# Fitting a minibinder to the strand and helices of a YbjQ protein

The surface covered here belongs to a YbjQ family protein from a Tissierellia bacterium. It offers an exposed β-strand, a helical stretch rich in phenylalanine and leucine, and a neighbouring patch of methionine, tyrosine and proline. An 88-residue minibinder lays its own strand along the target's and spreads its helices over the rest.

Target sequence: MYLTKNPYDPKTHKSLGVIVETVIISSSFRADFDVFLKSFTQNTLREYEKMLEEAYPEVVARARAKAHYLGAEGIFNVSVGFETMYPGVVLIHFSGDAVGSL

Starting binder: RYFIYAVDSEEEQRDVVFNIIRDQLRFAIDFFEDEDNEDAGDPEIRATAREIAGMKSQFAQQFADVDGDDEDFREILDLFDRLKELLQ

The structures and binding effects below, however plausible, are computed and have not been measured. Each step makes one or two swaps in the binder and is compared with the reference, the best design up to that point.

## The loop after the binder's strand

Could you give me a verdict on D8M/F32N: help, hindrance or neither?

Prediction: a major hindrance. In the reference, binder D8 forms a salt bridge with target R62 while sitting near the like-charged E21, and binder F32, in the first helix, grazes target F33 and L37. The variant cannot be placed reliably on the target, so its contacts are unknown and neither swap can be singled out.

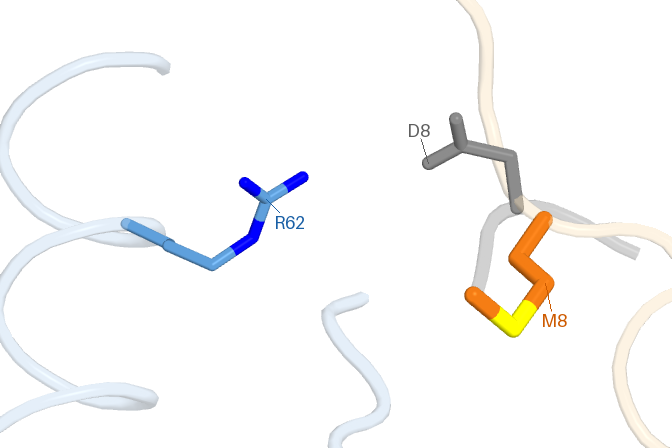
D8M near target R62, with the variant laid onto the earlier design's pose, the old side chain gray, the new one orange and the target blue. The close-ups each come from a single predicted structure, whose polar contacts are dashed; the text follows the consensus of the predictions, so the two can differ.

Does D8N alone give the target a stronger partner?

Prediction: no, an equivalent one. Neutral asparagine only brushes target R62, giving up both the salt bridge and the repulsion from E21. These may cancel, which suggests that losing the charge does not by itself explain the previous step.

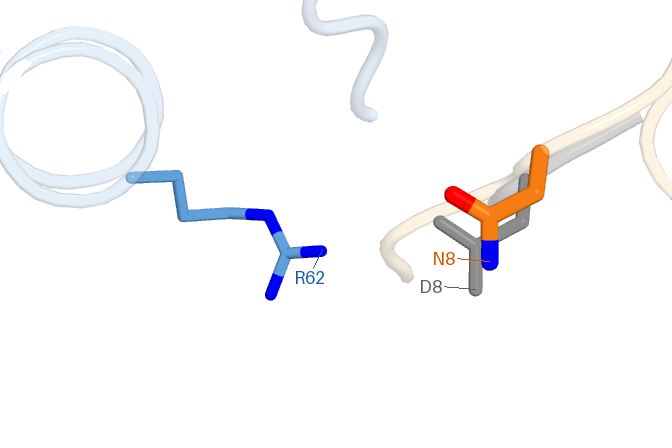
D8N beside target R62.

## The helical face and the rim

Does T48G weaken the interaction?

Prediction: no, it tightens. T48, in the binder's second helix, rests on target L37 and T41, whereas glycine makes only glancing contact there and with F40. Its neighbours gain: binder I45 and A49 reach L37, and E44 reaches target K38. Glycine usually destabilizes a helix, but here removing a branched side chain may let the surfaces settle closer. T48G enters the reference.

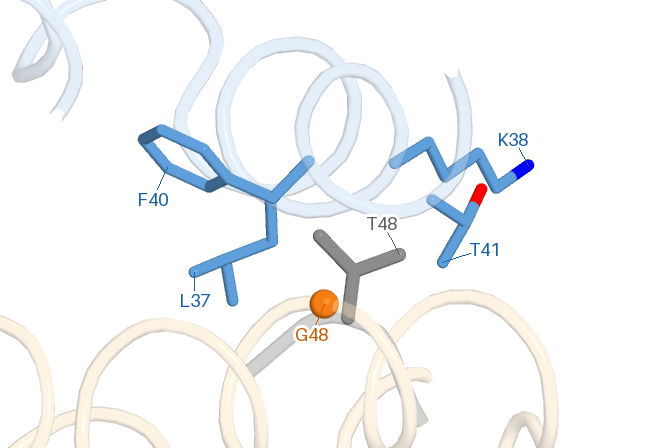
T48G among target L37, K38, F40 and T41.

Is Q13E a help, a hindrance or neither?

Prediction: neither, really. Binder Q13, in the first helix, lies against target I24 and L91. Glutamate keeps only L91 and brings a negative charge near target E83. New contacts elsewhere, including binder V17 against target M85, may offset that. The reference keeps Q13.

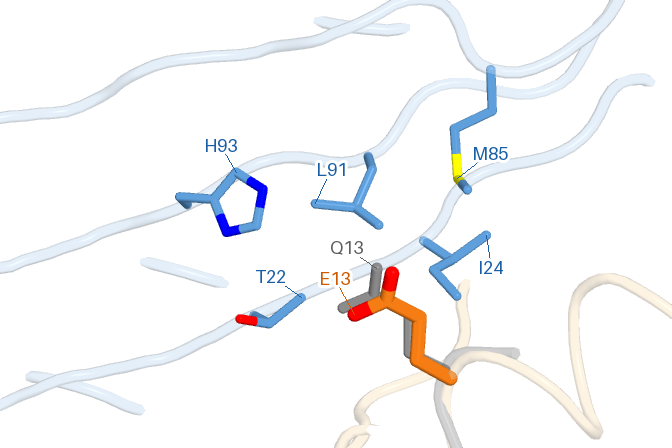
Q13E with target I24, M85 and L91 among its surroundings.

Could you check whether R1G makes a stronger partner than the reference?

Prediction: no, a comparable one. The binder's first residue hydrogen-bonds to target S28 from backbone to backbone. Glycine does this too, so the arginine side chain seems dispensable. The reference is unchanged.

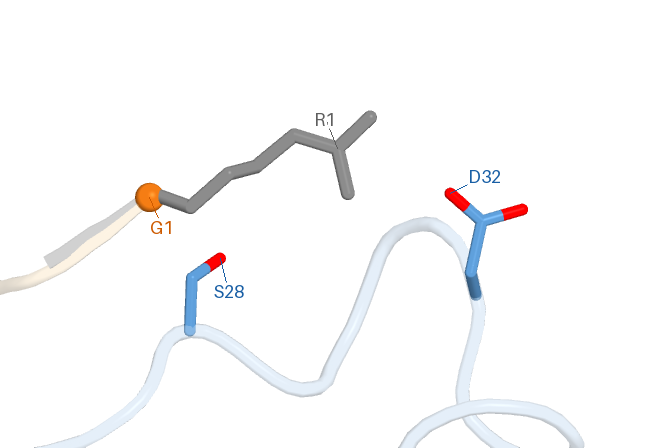
R1G near target S28 and D32.

Does A49W loosen the binder's hold?

Prediction: no, the hold is essentially unaffected. A49, in the second helix, touches target L37, and tryptophan extends that to F33 and F36. Meanwhile binder F32 loses L37 and binder E44 loses target K38. The large ring appears to trade one set of contacts for another, and alanine stays.

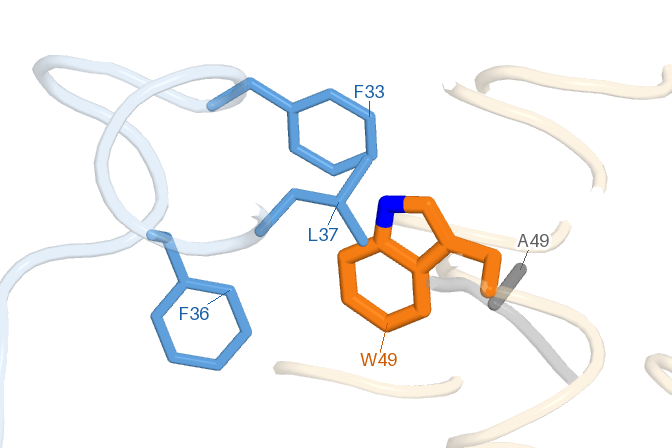
A49W against target F33, F36 and L37.

## Around the target's F40 and Y86

What is the verdict on E51L?

Prediction: a hindrance. E51, in the binder's second helix, leans on target F40, as the carbon stretch of a glutamate can. Leucine contacts T41 instead, and binder Q62 loses its hydrogen bond to target E83. Leaving the F40 ring may be the cost; extra hydrophobicity is evidently not enough.

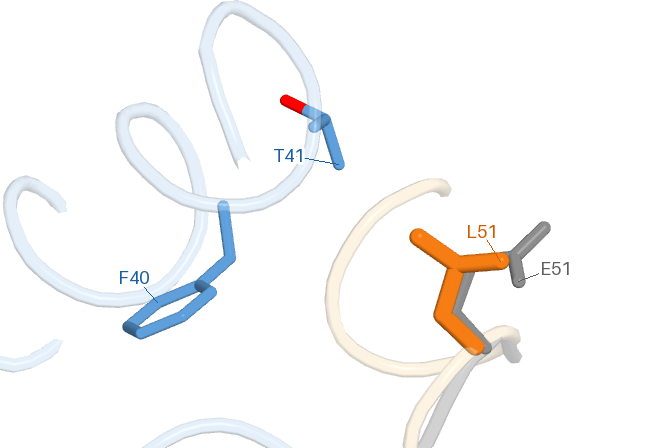
E51L beside target F40 and T41.

Does E51I/M55Q give the target a stronger partner?

Prediction: yes, a stronger one. Unlike leucine, isoleucine at binder position 51 keeps target F40 while adding T41. One turn along, glutamine covers target Y86 and P87 as methionine did. The bond from binder Q62 to target E83 disappears here too, so its loss alone is unlikely to explain the E51L result. Isoleucine's fit is an appealing explanation, but the credit belongs to the pair, and both swaps are carried forward.

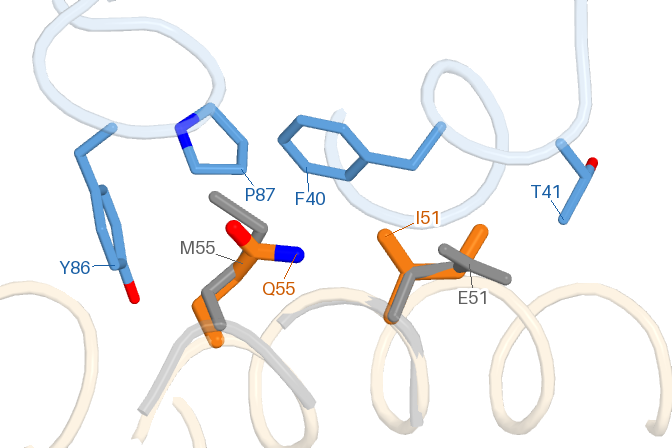
E51I/M55Q with target F40, T41, Y86 and P87.

Does I21Y/E44A weaken the interaction?

Prediction: yes, severely. Binder I21, in the first helix, sits against target Y86; tyrosine keeps that contact and adds a hydrogen bond to the backbone of target M85. In the second helix, alanine retains E44's contact with target K38 but loses its hydrogen bond to Q42. Binder I4 also slips off target V23. Crowding by the new ring or loss of the glutamate could be responsible.

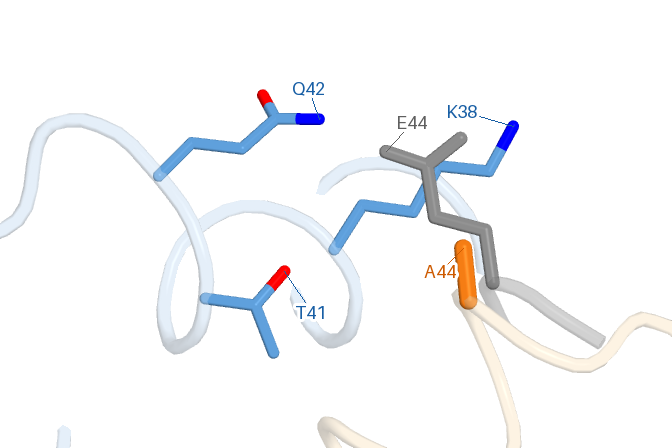
E44A near target K38, T41 and Q42.

## The paired strands and the first helix

Does I4V/F32L help, hinder or do neither?

Prediction: it hinders, by a wide margin. I4, on the binder's strand, nestles among target V23, I25, E54 and E58. Valine, one carbon smaller, keeps only I25 and E58. Leucine at binder position 32 gives up phenylalanine's contact with target L37 and finds no lasting replacement. Both swaps thin the packing, and either could matter. Replacing F32 has now featured in two large predicted losses, though never alone.

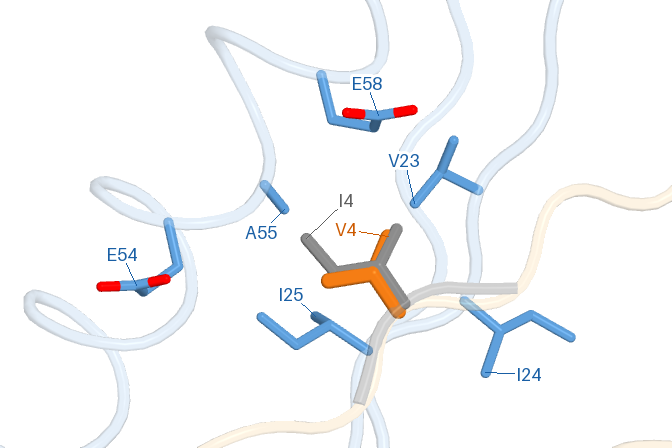
I4V among target V23, I25, E54 and E58.

Would A6I/F63K make a stronger partner than the reference?

Prediction: no, an equivalent one. On the binder's strand, isoleucine meets target R62 just as alanine does. In the second helix, F63 only skims target M85, and lysine makes no persistent contact. Little seems to be gained or lost at either site, and neither swap is kept.

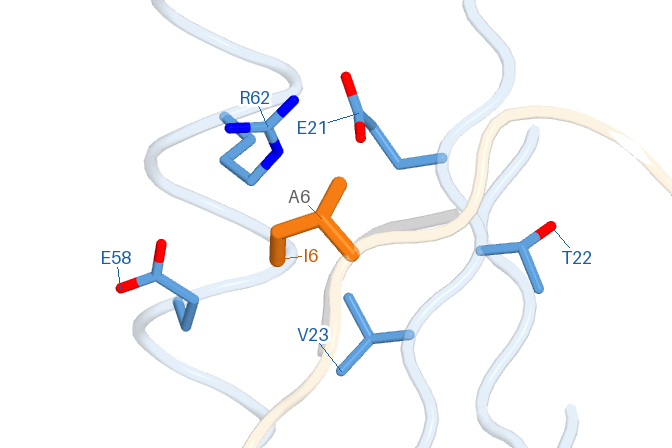
A6I near target E21, T22, V23, E58 and R62.

Is the interaction weaker with F31M?

Prediction: yes, it weakens. Binder F31, in the first helix, lies against target F33. Methionine contacts L37 instead, while binder F32 loses its own contact with L37. A flexible chain is probably a poor substitute for the meeting of two aromatic rings, even with a new salt bridge between binder D42 and target K38.

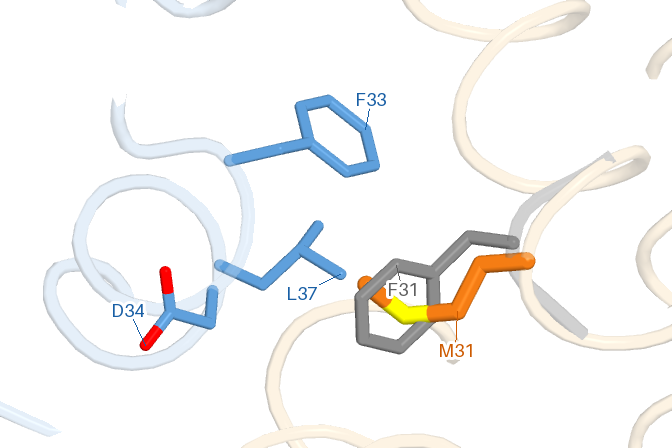
F31M near target F33, D34 and L37.

And your verdict on L25D?

Prediction: a hindrance. Leucine and aspartate alike are at the very edge of contact with target Y86, so the local contacts explain little. Farther off, binder I4 loses target V23. Aspartate is charged and a poor helix former, and may unsettle the binder's first helix.

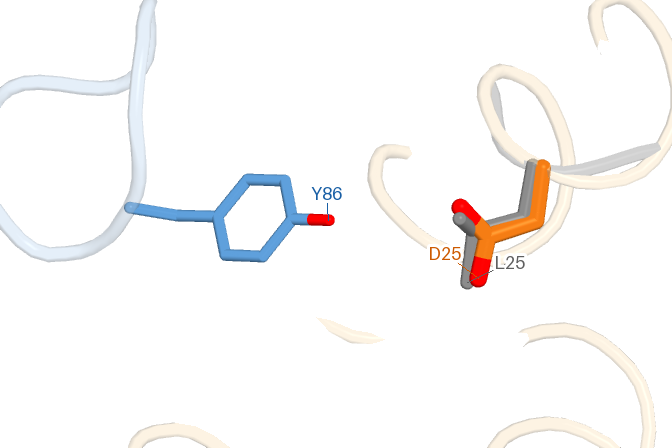
L25D near target Y86.

Does F3Y offer the target a stronger partner?

Prediction: no, much the same one. Either residue on the binder's strand makes a backbone hydrogen bond with target S26 and rests against S28. The added hydroxyl finds no bonding partner on the target, and the reference keeps F3.

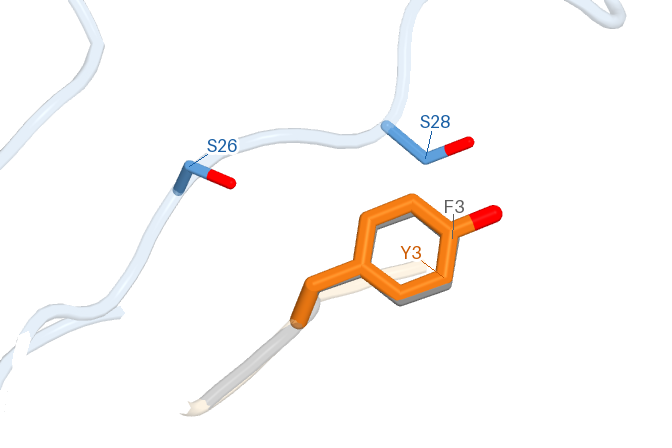
F3Y beside target S26 and S28.

## The second helix and the aromatic contacts

Does E44L/A49V weaken the interaction?

Prediction: yes, it does. Leucine at binder position 44 touches target K38 and T41 but cannot make glutamate's hydrogen bond to Q42. Valine at 49 stays on target L37. Elsewhere, binder D23 loses target F29 and its salt bridge with R30, although binder D42 gains one with K38. The binder may have shifted, but which swap drives that is unclear.

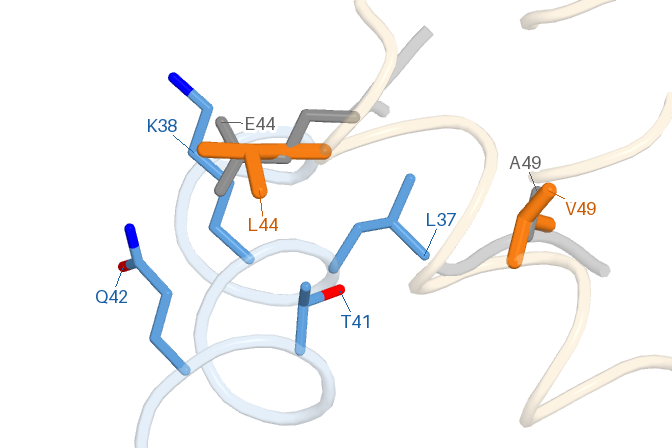
E44L/A49V with target L37, K38, T41 and Q42.

Is Q62R a help, a hindrance or neither?

Prediction: a help. In the reference, binder Q62 lies against target M85 with no hydrogen bond to E83. Arginine keeps M85 and forms a salt bridge with E83, while binder I52 gains contact with target P87. A long chain with a positive tip seems well suited to a methionine flanked by an acid. Q62R joins the reference.

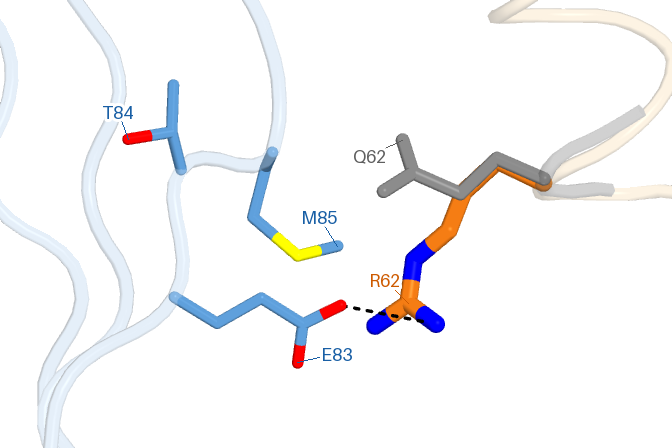
Q62R beside target E83, T84 and M85.

Could you check whether Y2F/A49G yields a stronger partner?

Prediction: no, a weaker one. Y2, on the binder's strand, lies among target I25, S27, E47, K50, M51 and E54, and hydrogen-bonds to E47. Phenylalanine loses E47 and keeps the rest. Glycine at binder position 49 all but lets go of target L37, and puts a second flexible residue beside G48. This step alone cannot separate the two effects.

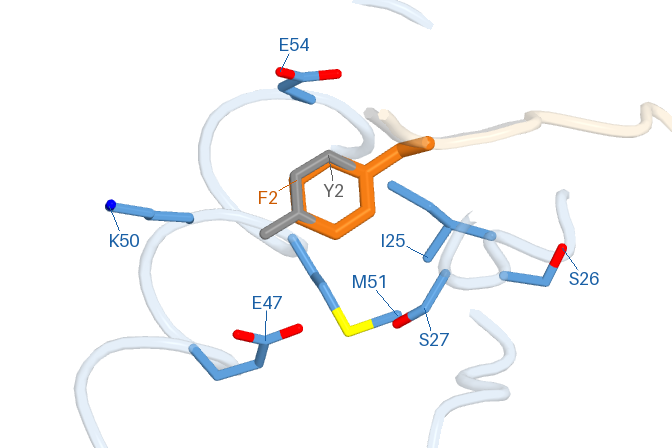
Y2F among target I25, S27, E47, K50, M51 and E54.

Does Q24I weaken the binder's hold?

Prediction: no, it is essentially unchanged. Binder Q24, in the first helix, sits among target F29, F36 and Y86, and hydrogen-bonds to Y86. Isoleucine touches the same rings without that bond, while the backbone of binder I52 picks up a bond to Y86. Filling the space may matter more than polarity. The reference keeps Q24.

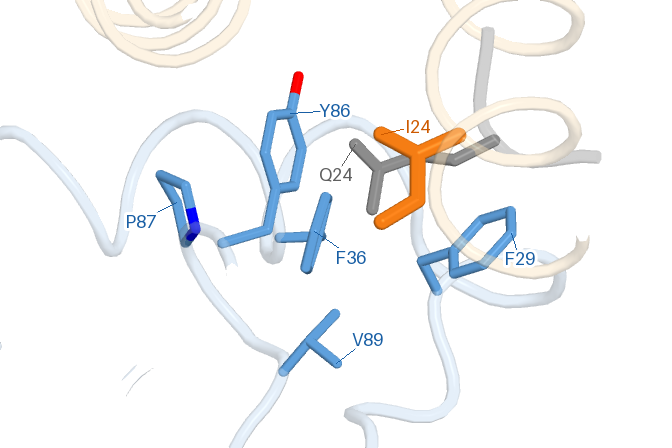
Q24I among target F29, F36 and Y86.

What is the verdict on Y2F/Q24I?

Prediction: neither help nor hindrance. Both binder positions keep their packing partners while giving up hydrogen bonds, to target E47 and Y86 respectively. Since Q24I alone is also neutral, Y2's hydroxyl looks optional. That points to A49G as the likelier cause of the Y2F/A49G loss, although it is never tried alone. The reference stands.

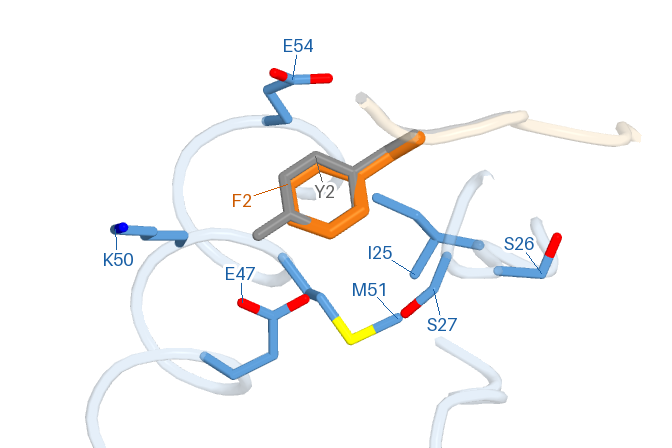
Y2F with target I25, S27, E47, K50, M51 and E54.

## What this surface wants

The best design carries T48G/E51I/M55Q/Q62R. It is predicted to bind far better than the starting binder, with a confidently modelled interface.

Final binder: RYFIYAVDSEEEQRDVVFNIIRDQLRFAIDFFEDEDNEDAGDPEIRAGARIIAGQKSQFAQRFADVDGDDEDFREILDLFDRLKELLQ

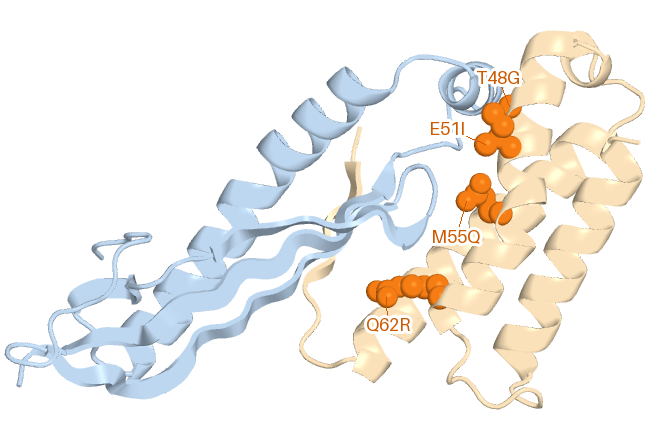
The final complex, with the target pale blue, the binder pale orange and the side chains that differ from the start as orange spheres.

The modelled interface rests on backbone pairing, with binder residues 1, 3, 5 and 7 bonded to target S28, S26, I24 and T22. Along this strand, the predictions favor keeping an aromatic ring at binder position 2 and, more tentatively, isoleucine at 4. Positions 1, 3 and 8 tolerate the swaps R1G, F3Y and D8N.

In the binder's first helix, the predictions favor phenylalanine at 31 against target F33, and either glutamine or isoleucine at 24 among the target's rings. Leucine at 25 is preferred to aspartate. Binder I21 and F32 are also worth keeping, as is E44 in the second helix, though the evidence for these comes only from paired swaps.

All the predicted gains lie in the second helix: glycine at 48 to make room near target L37, isoleucine at 51 together with glutamine at 55 across target F40, T41, Y86 and P87, and arginine at 62 to pair with target E83. Alanine suffices at binder position 49, where glycine is probably best avoided. The predictions also advise against replacements that leave an aromatic partner behind, as E51L and F31M do, and against counting on added bulk or hydrophobicity alone.